Interviewer: What surface does this binder cover?

Designer: A mostly helical face of 4-hydroxy-tetrahydrodipicolinate synthase from Candidatus Marsarchaeota group 2, where hydrophobic side chains lie among charged ones. The structures are computed, and every verdict on binding is a prediction from a modelled interface, not a measurement.

Interviewer: The target sequence is: MRPSGIYVPIITPLTNEGAIDLEGLRTLVDKLIGSGVNGIVPLGTSGEFALLNQDERAEVIQTVVHQANGRVPVIAGVSDAGTRNAVENALKAERLGADAVIATPPYYYHVSPQGLFEHFKLIADSVSIPVMVYNIPSYTHTEIPIHTLKRIAQLDRLVGMKYTTTDFQSFLEALYELKSDKFSVMIGSDSMIFQAIQAGGDGAVTGLANIAPKECVQIYSQLKAGNTDTALRIQKEIFPLAQAMGIGDFPAALKEMANMLGLKAGPVRRPLQPLNQEQRQIVRNALLSSGLLKN

The starting minibinder, 77 residues long, is: DDFDDLRFDRNPDDPAFRRFALDAARRRLRRVRRDGEDRGGSREDADREARERFRRVLELFGFDDDQQEDFFREVLR

Modelled complex:
Amino acid sequence: MRPSGIYVPIITPLTNEGAIDLEGLRTLVDKLIGSGVNGIVPLGTSGEFALLNQDERAEVIQTVVHQANGRVPVIAGVSDAGTRNAVENALKAERLGADAVIATPPYYYHVSPQGLFEHFKLIADSVSIPVMVYNIPSYTHTEIPIHTLKRIAQLDRLVGMKYTTTDFQSFLEALYELKSDKFSVMIGSDSMIFQAIQAGGDGAVTGLANIAPKECVQIYSQLKAGNTDTALRIQKEIFPLAQAMGIGDFPAALKEMANMLGLKAGPVRRPLQPLNQEQRQIVRNALLSSGLLKN
Amino acid sequence: DDFDDLRFDRNPDDPAFRRFALDAARRRLRRVRRDGEDRGGSREDADREARERFRRVLELFGFDDDQQEDFFREVLR
């Protein structure tokens, strides 16, 4: 598998009591698949993975894999700050039927380039399913050096990278140095889907697709069809949503917008704070201006 | 509980962990053998490659040399 197109790092619906809302999760999976997304990524940053215990993570993976029922690939997040824990997470995700796994570099501690490389090598050596790098310096405080990424990209089972960055020059460097017929380079920034794909990126793993899946899919499909003006217009229409996702404690704004659209996303889990009334009005206005919500 | 076989101590002496690790190792071995066959390689080379990869993973979970040897003997049965 070499991922391309629109992958959704799905939110994790919660009940008002803070438990995982499995019916909300099943409904979300069906809606996203029905909208034409190319794959689903549970237990990413948008999924609040760091706030879920091991049983909860297993429950999310099992539910998503079962509900997807082979209609699209499921790429399970297996991130941890420690290599042993990340390897264990990957083994469990494979046992639960994930089609692939995705992991950040280790976070919290500063890790040498050799430690970064060995982290991904041990994950790749432990499983028989594909592995993706989740490069997100803003949440890991780790900039993986390009030379180290090139070594990682050559590992068996390494099939791509989700790169969450607003530094487009850094995205282009990764794209030019890493993309191959066996290794995809996908943008993780919600605001740069059009630009990344037009530059030769393989697609997007975009949290925006939780609430605007058809629009994200159309940016990709229209660019592939040569309809650049149409794809750019769609990017501009949903750009206020991409900006609104940064309001409050991520992913509180994303889940609030999903709730306003009738998706049962529920609250965020502590210590993340719900939006206040002013913040709710800002995200509501973004939904109205993008056309996803009508008065 | 559907998750009982995923709740174990992560050490070589826990029978549930050992069963989980054997299943994972056998899945990985089948994949390495298939990929080696597709490239025209020998089954012996594939088994050696798989053993070397799993040795490093088993070390991560605290298997000593004797425990690794016993483990691989069981994987290859």

What does the binder mutation F20Y do?

Designer: Phe20, in helix 2, rests against the target's Leu91, Lys92 and Arg95. The variant is predicted to bind worse. It has no reliable pose, so I can only suggest that the added hydroxyl is awkward to bury there.

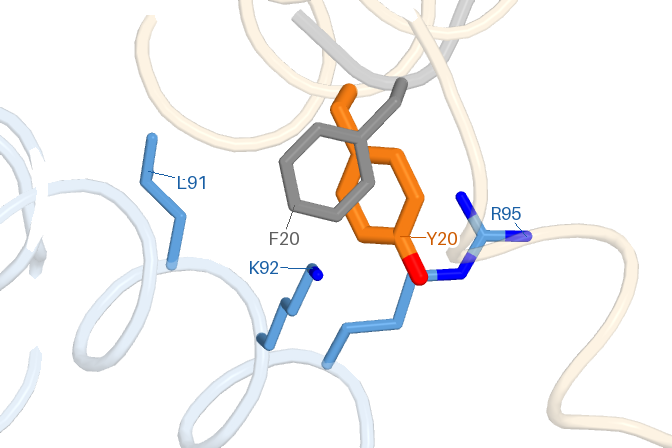
F20Y beside target Leu91, Lys92 and Arg95, with the old side chain gray, the new one orange and the target's residues blue. Each close-up shows one of several predicted models, with close polar atoms joined by dashes; a bond that most other predictions lack is treated as absent in the text.

Interviewer: And R28F, further along that helix?

Designer: Arg28 hydrogen-bonds to the target's Val127 backbone and pairs with Asp156, but presses against positive Arg157. Computed binding goes up, and the mutation stays. Phe28 lies against target Asp125, and relief from charge repulsion may outweigh the lost bonds.

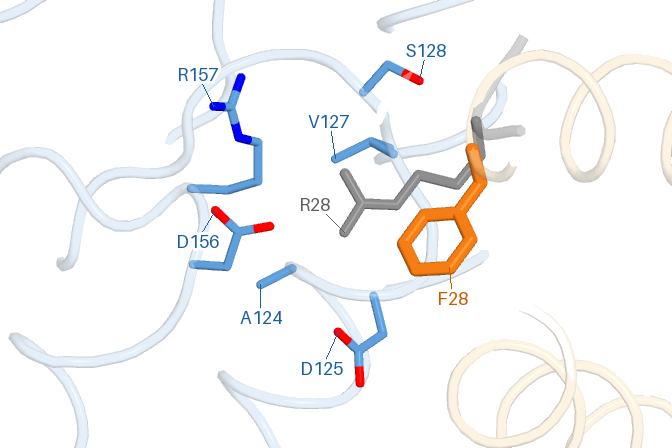
R28F with target Asp125, Val127, Asp156 and Arg157.

Interviewer: What about R31Q?

Designer: Arg31, also in helix 2, now forms a salt bridge with target Asp156 and touches Arg157. The modelled interaction gets much weaker. Gln31 contacts target Ser128 and Arg157, and the missing salt bridge may be costly in this background.

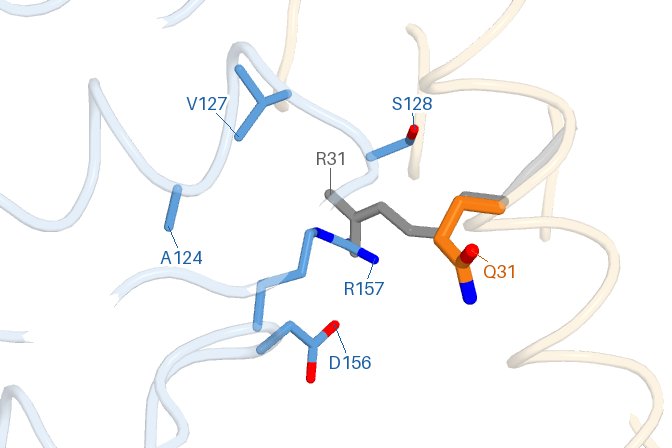
R31Q with target Ser128, Asp156 and Arg157.

Interviewer: Suppose D5E accompanies R31Q?

Designer: Asp5, in helix 1, pairs with target Arg95, as Arg31 does with Asp156. The combination is expected to reduce affinity relative to the best design so far. Glu5 keeps its bridge, while Gln31 again loses its own. The drop is smaller than with R31Q alone, for no obvious structural reason.

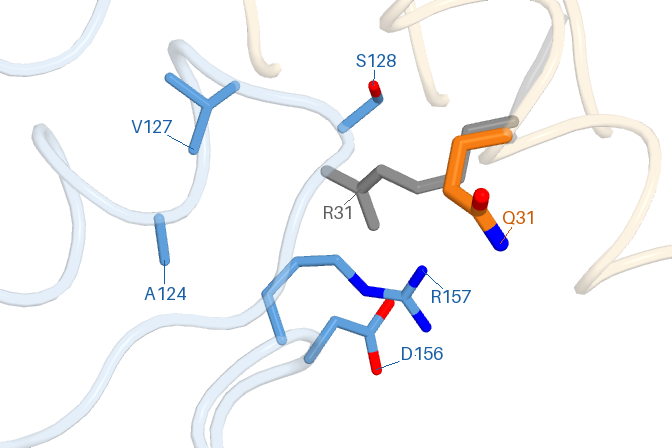
R31Q in the double variant, near target Ser128, Asp156 and Arg157.

Interviewer: How does L60Q fare?

Designer: Leu60, in helix 3, nestles against target Val87 and Leu122. Computed binding goes down sharply. No dependable pose emerges, but a polar amide probably suits that hydrophobic patch poorly.

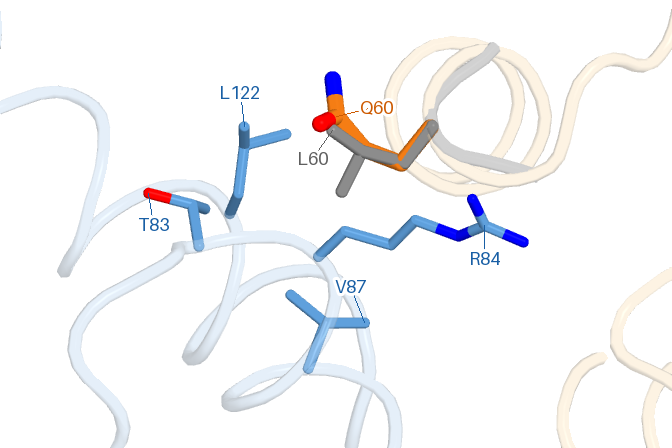
L60Q with target Thr83, Arg84, Val87 and Leu122.

Interviewer: And F3Y with F28Y?

Designer: Phe3, in helix 1, contacts target Asp55, Ala58 and Glu59, and Phe28 contacts Asp125. This variant is predicted to bind far worse. Tyr3 retains Ala58 and Glu59, Tyr28 only grazes the target, and binder Arg53 loses its salt bridge to Asp125. Either hydroxyl could be responsible.

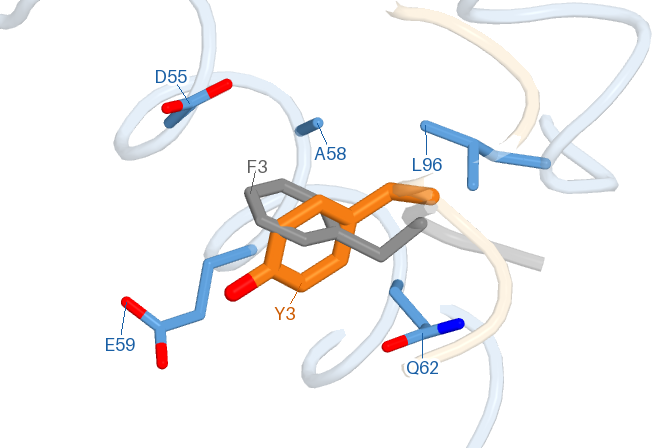
F3Y with target Asp55, Ala58, Glu59 and Gln62.

Interviewer: What about F28M?

Designer: It replaces the ring lying on target Asp125, and the modelled interaction gets weaker. Met28 still touches Asp125, but binder Arg53 again loses its bridge there, which may contribute.

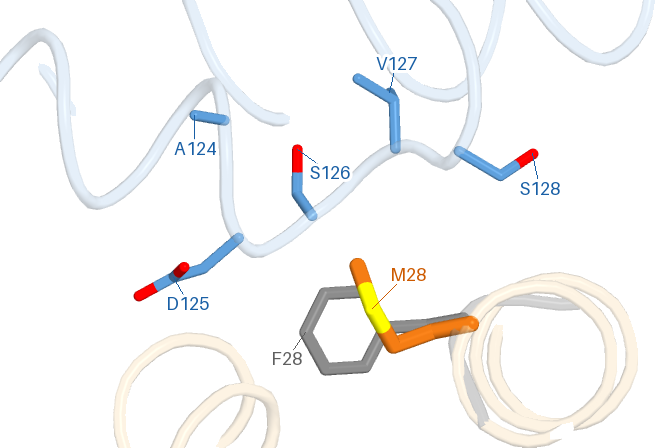
F28M with target Asp125, Ser126 and Ser128.

Interviewer: And V32T?

Designer: Val32, in helix 2, has no lasting contact with the target. Computed binding is essentially unchanged, so valine stays. Thr32 merely brushes target Arg157, probably too lightly to matter.

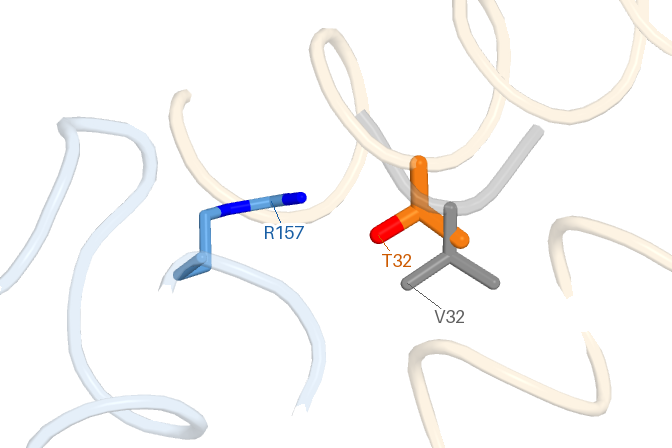
V32T beside target Arg157.

Interviewer: What happens with R7N, R10T and R31Q together?

Designer: In the binder's loop, Arg7 pairs with target Asp55. Arg10 pairs with target Glu88 and bonds through its backbone to Arg84, whose positive charge lies close. Arg31 still bridges to target Asp156.

The trio is expected to enhance affinity, and all three carry forward. Asn7 makes no steady contact, Thr10 keeps the backbone bond and hydrogen-bonds to Glu88, and Gln31 touches target Ser128 and Arg157. Less repulsion near the target's arginines may help. Since R31Q alone is unfavorable, the loop changes apparently compensate, though their roles cannot be separated.

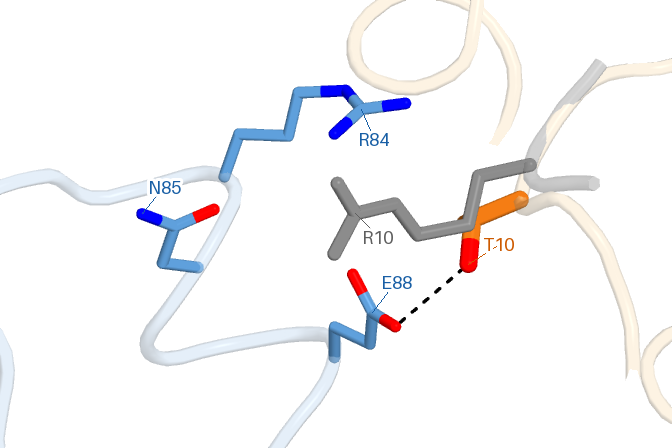
R10T with target Arg84, Asn85 and Glu88.

Interviewer: What does D35E do?

Designer: Asp35, in helix 2, forms a salt bridge with target Arg157, near negative Asp156. Computed binding goes down steeply. The variant cannot be placed with confidence, so contacts offer no explanation.

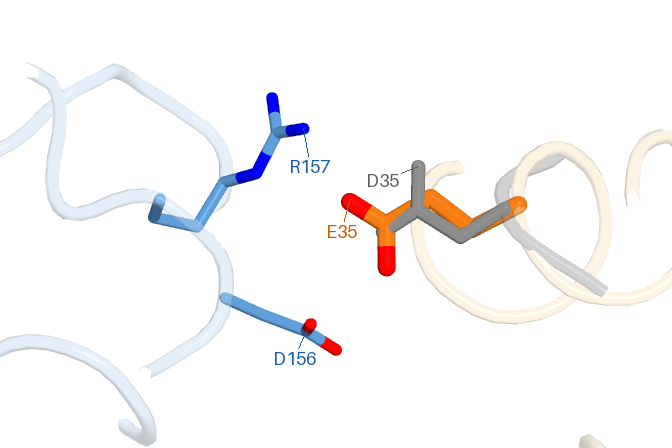
D35E laid onto the earlier design's pose, with target Asp156 and Arg157.

Interviewer: And L6S, R27I and L60V combined?

Designer: Leu6, in helix 1, sits against target Lys92, Arg95 and Leu96. Arg27, in helix 2, touches target Glu94, and Leu60 meets target Arg84, Val87 and Leu122. The variant is predicted to bind much worse. Its pose is uncertain; shrinking both leucines plausibly removes hydrophobic packing, but no single mutation can be blamed.

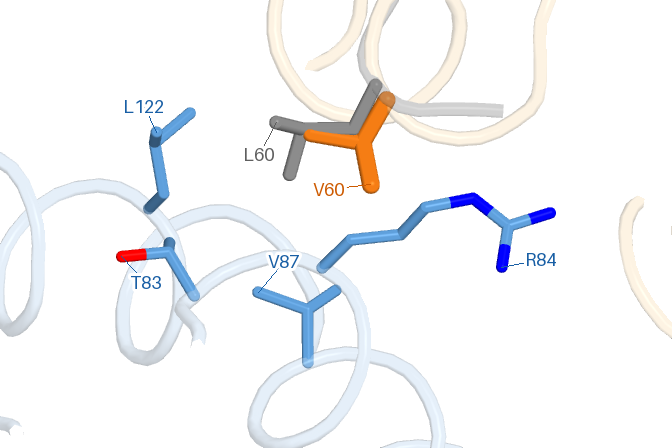
L60V laid onto the earlier design's pose, with target Arg84, Val87 and Leu122.

Interviewer: How about F28N with V32I?

Designer: Phe28 rests on target Asp125, while Val32 still lacks a steady partner. The modelled interaction gets stronger, making this the best design so far. Asn28 hydrogen-bonds to the target's Asp125 backbone and Arg157, and touches Ser128. Ile32 only skims Arg157, which loses its bridge to binder Asp35. The new hydrogen bonds are a plausible cause, although neither mutation is tested alone.

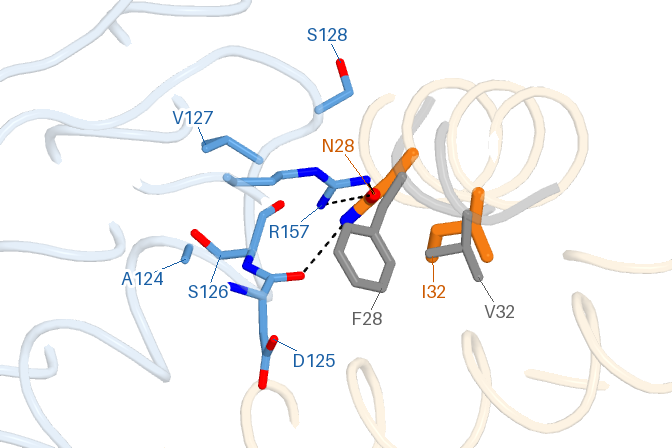
F28N and V32I with target Asp125, Ser128 and Arg157.

Interviewer: What does D35E do in this background?

Designer: Asp35 now sits near target Asp156 without a salt bridge. Predicted affinity stays about level, and aspartate remains. Glu35 reaches target Arg157 but is still near Asp156, so attraction and repulsion may offset each other. The same mutation can evidently fare very differently once its neighbors change.

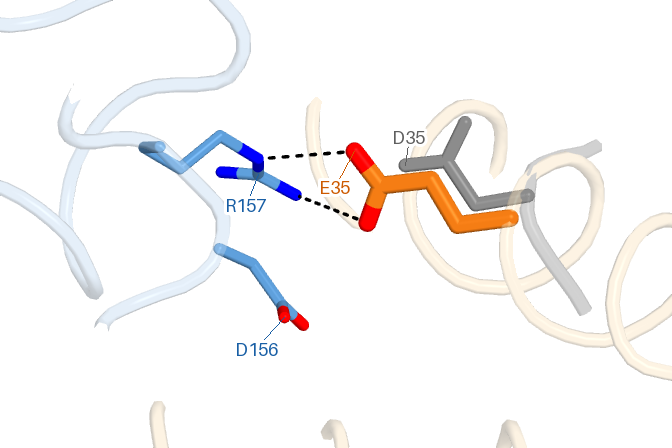
D35E with target Asp156 and Arg157.

Interviewer: And F3L?

Designer: Phe3 here covers target Ala58, Glu59 and Gln62. Leucine is expected to enhance affinity and is kept. It touches the same residues, while binder Asp2 gains a salt bridge to target Arg95. Perhaps the smaller side chain lets helix 1 settle more favorably.

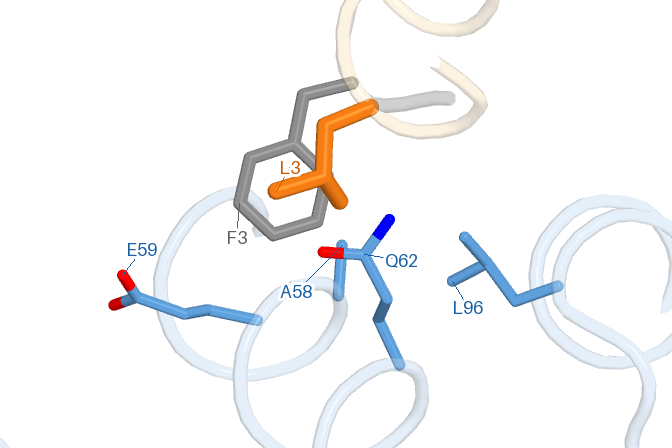
F3L with target Ala58, Glu59, Gln62 and Leu96.

Interviewer: What about T10Y?

Designer: Thr10 hydrogen-bonds to target Glu88 and, through its backbone, to Arg84. Computed binding goes down. Tyr10 keeps the backbone bond and leans on target Glu88 and Lys92, but the Glu88 hydrogen bond disappears. Binder Phe8 and Phe20 also lose contact with Lys92, suggesting that the ring crowds them out.

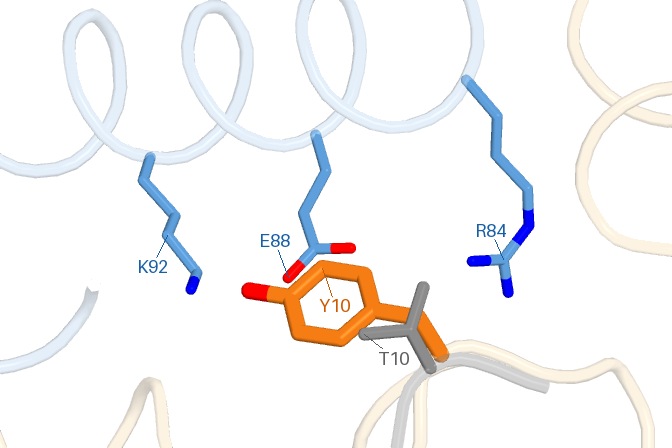
T10Y with target Arg84, Glu88 and Lys92.

Interviewer: And D2E with N28Q?

Designer: Asp2 pairs with target Arg95, and Asn28 bonds to target Arg157 and the backbones of Asp125 and Ser126. The modelled interaction gets far weaker. Glu2 switches to target Gln62 and His66. Gln28 adds a bond to the target's Val127 backbone but loses Arg157, and binder Arg53 loses its Asp125 bridge. Either longer side chain may overshoot a useful partner.

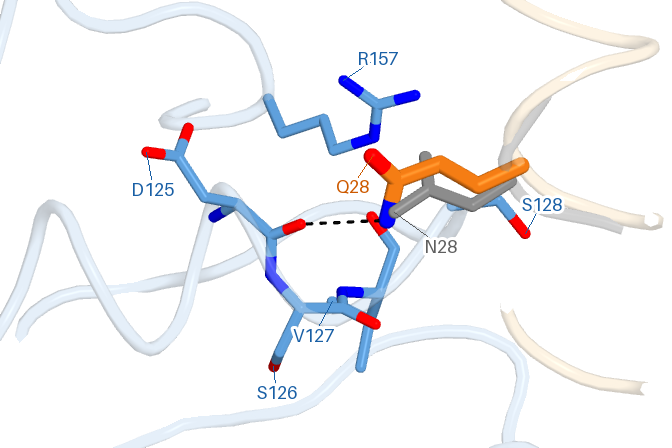
N28Q with target Asp125, Ser126, Val127, Ser128 and Arg157.

Interviewer: How does R56A fare?

Designer: Arg56, in helix 3, makes only glancing contact with target Glu118 and Leu122. The variant is predicted to bind worse. Ala56 still grazes Leu122. These contacts explain little, though longer-range attraction to Glu118 may be lost.

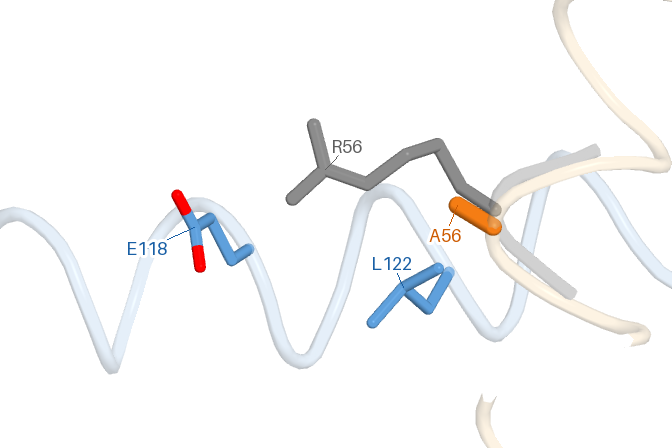
R56A with target Glu118 and Leu122.

Interviewer: Which design comes out best overall?

Designer: The one carrying F3L, R7N, R10T, R28N, R31Q and V32I. It is predicted to bind far better than the start, with a confidently modelled interface.

Its sequence is: DDLDDLNFDTNPDDPAFRRFALDAARRNLRQIRRDGEDRGGSREDADREARERFRRVLELFGFDDDQQEDFFREVLR

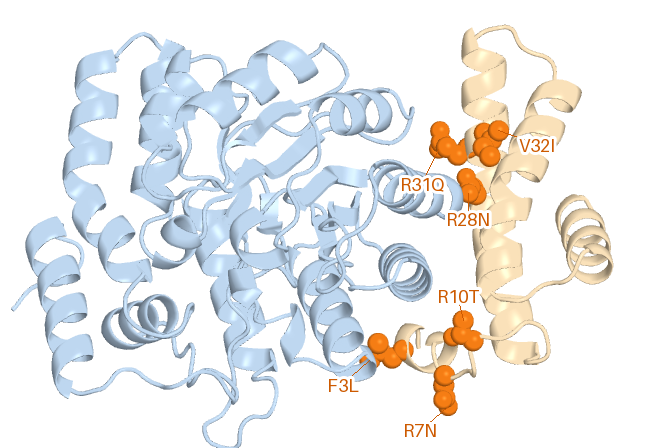
The whole final complex, with the target pale blue, the binder pale orange and side chains that differ from the start as orange spheres.

Interviewer: So what does this target want from a binder?

Designer: The predictions favor hydrophobic side chains along its helices. Binder Leu3 covers target Ala58, Glu59 and Gln62; binder Leu6 and Phe20 cover target Lys92 and Arg95; and binder Leu60 and Phe61 cover target Arg84 and Val87.

Around these, they favor short, neutral hydrogen-bonding residues: Thr10 facing target Glu88, and Asn28 facing the target's Asp125 backbone and Arg157. Charges are matched too, with binder Asp2 and Asp5 at target Arg95, and binder Arg53 at target Asp125 and Asp156.

They disfavor glutamine at binder position 60, tyrosine at 10 or 20, arginine at 28, alanine at 56, and lengthening 2 and 28 together. At 31 and 35, the predicted effect depends on the rest of the binder, so changes there need judging in context.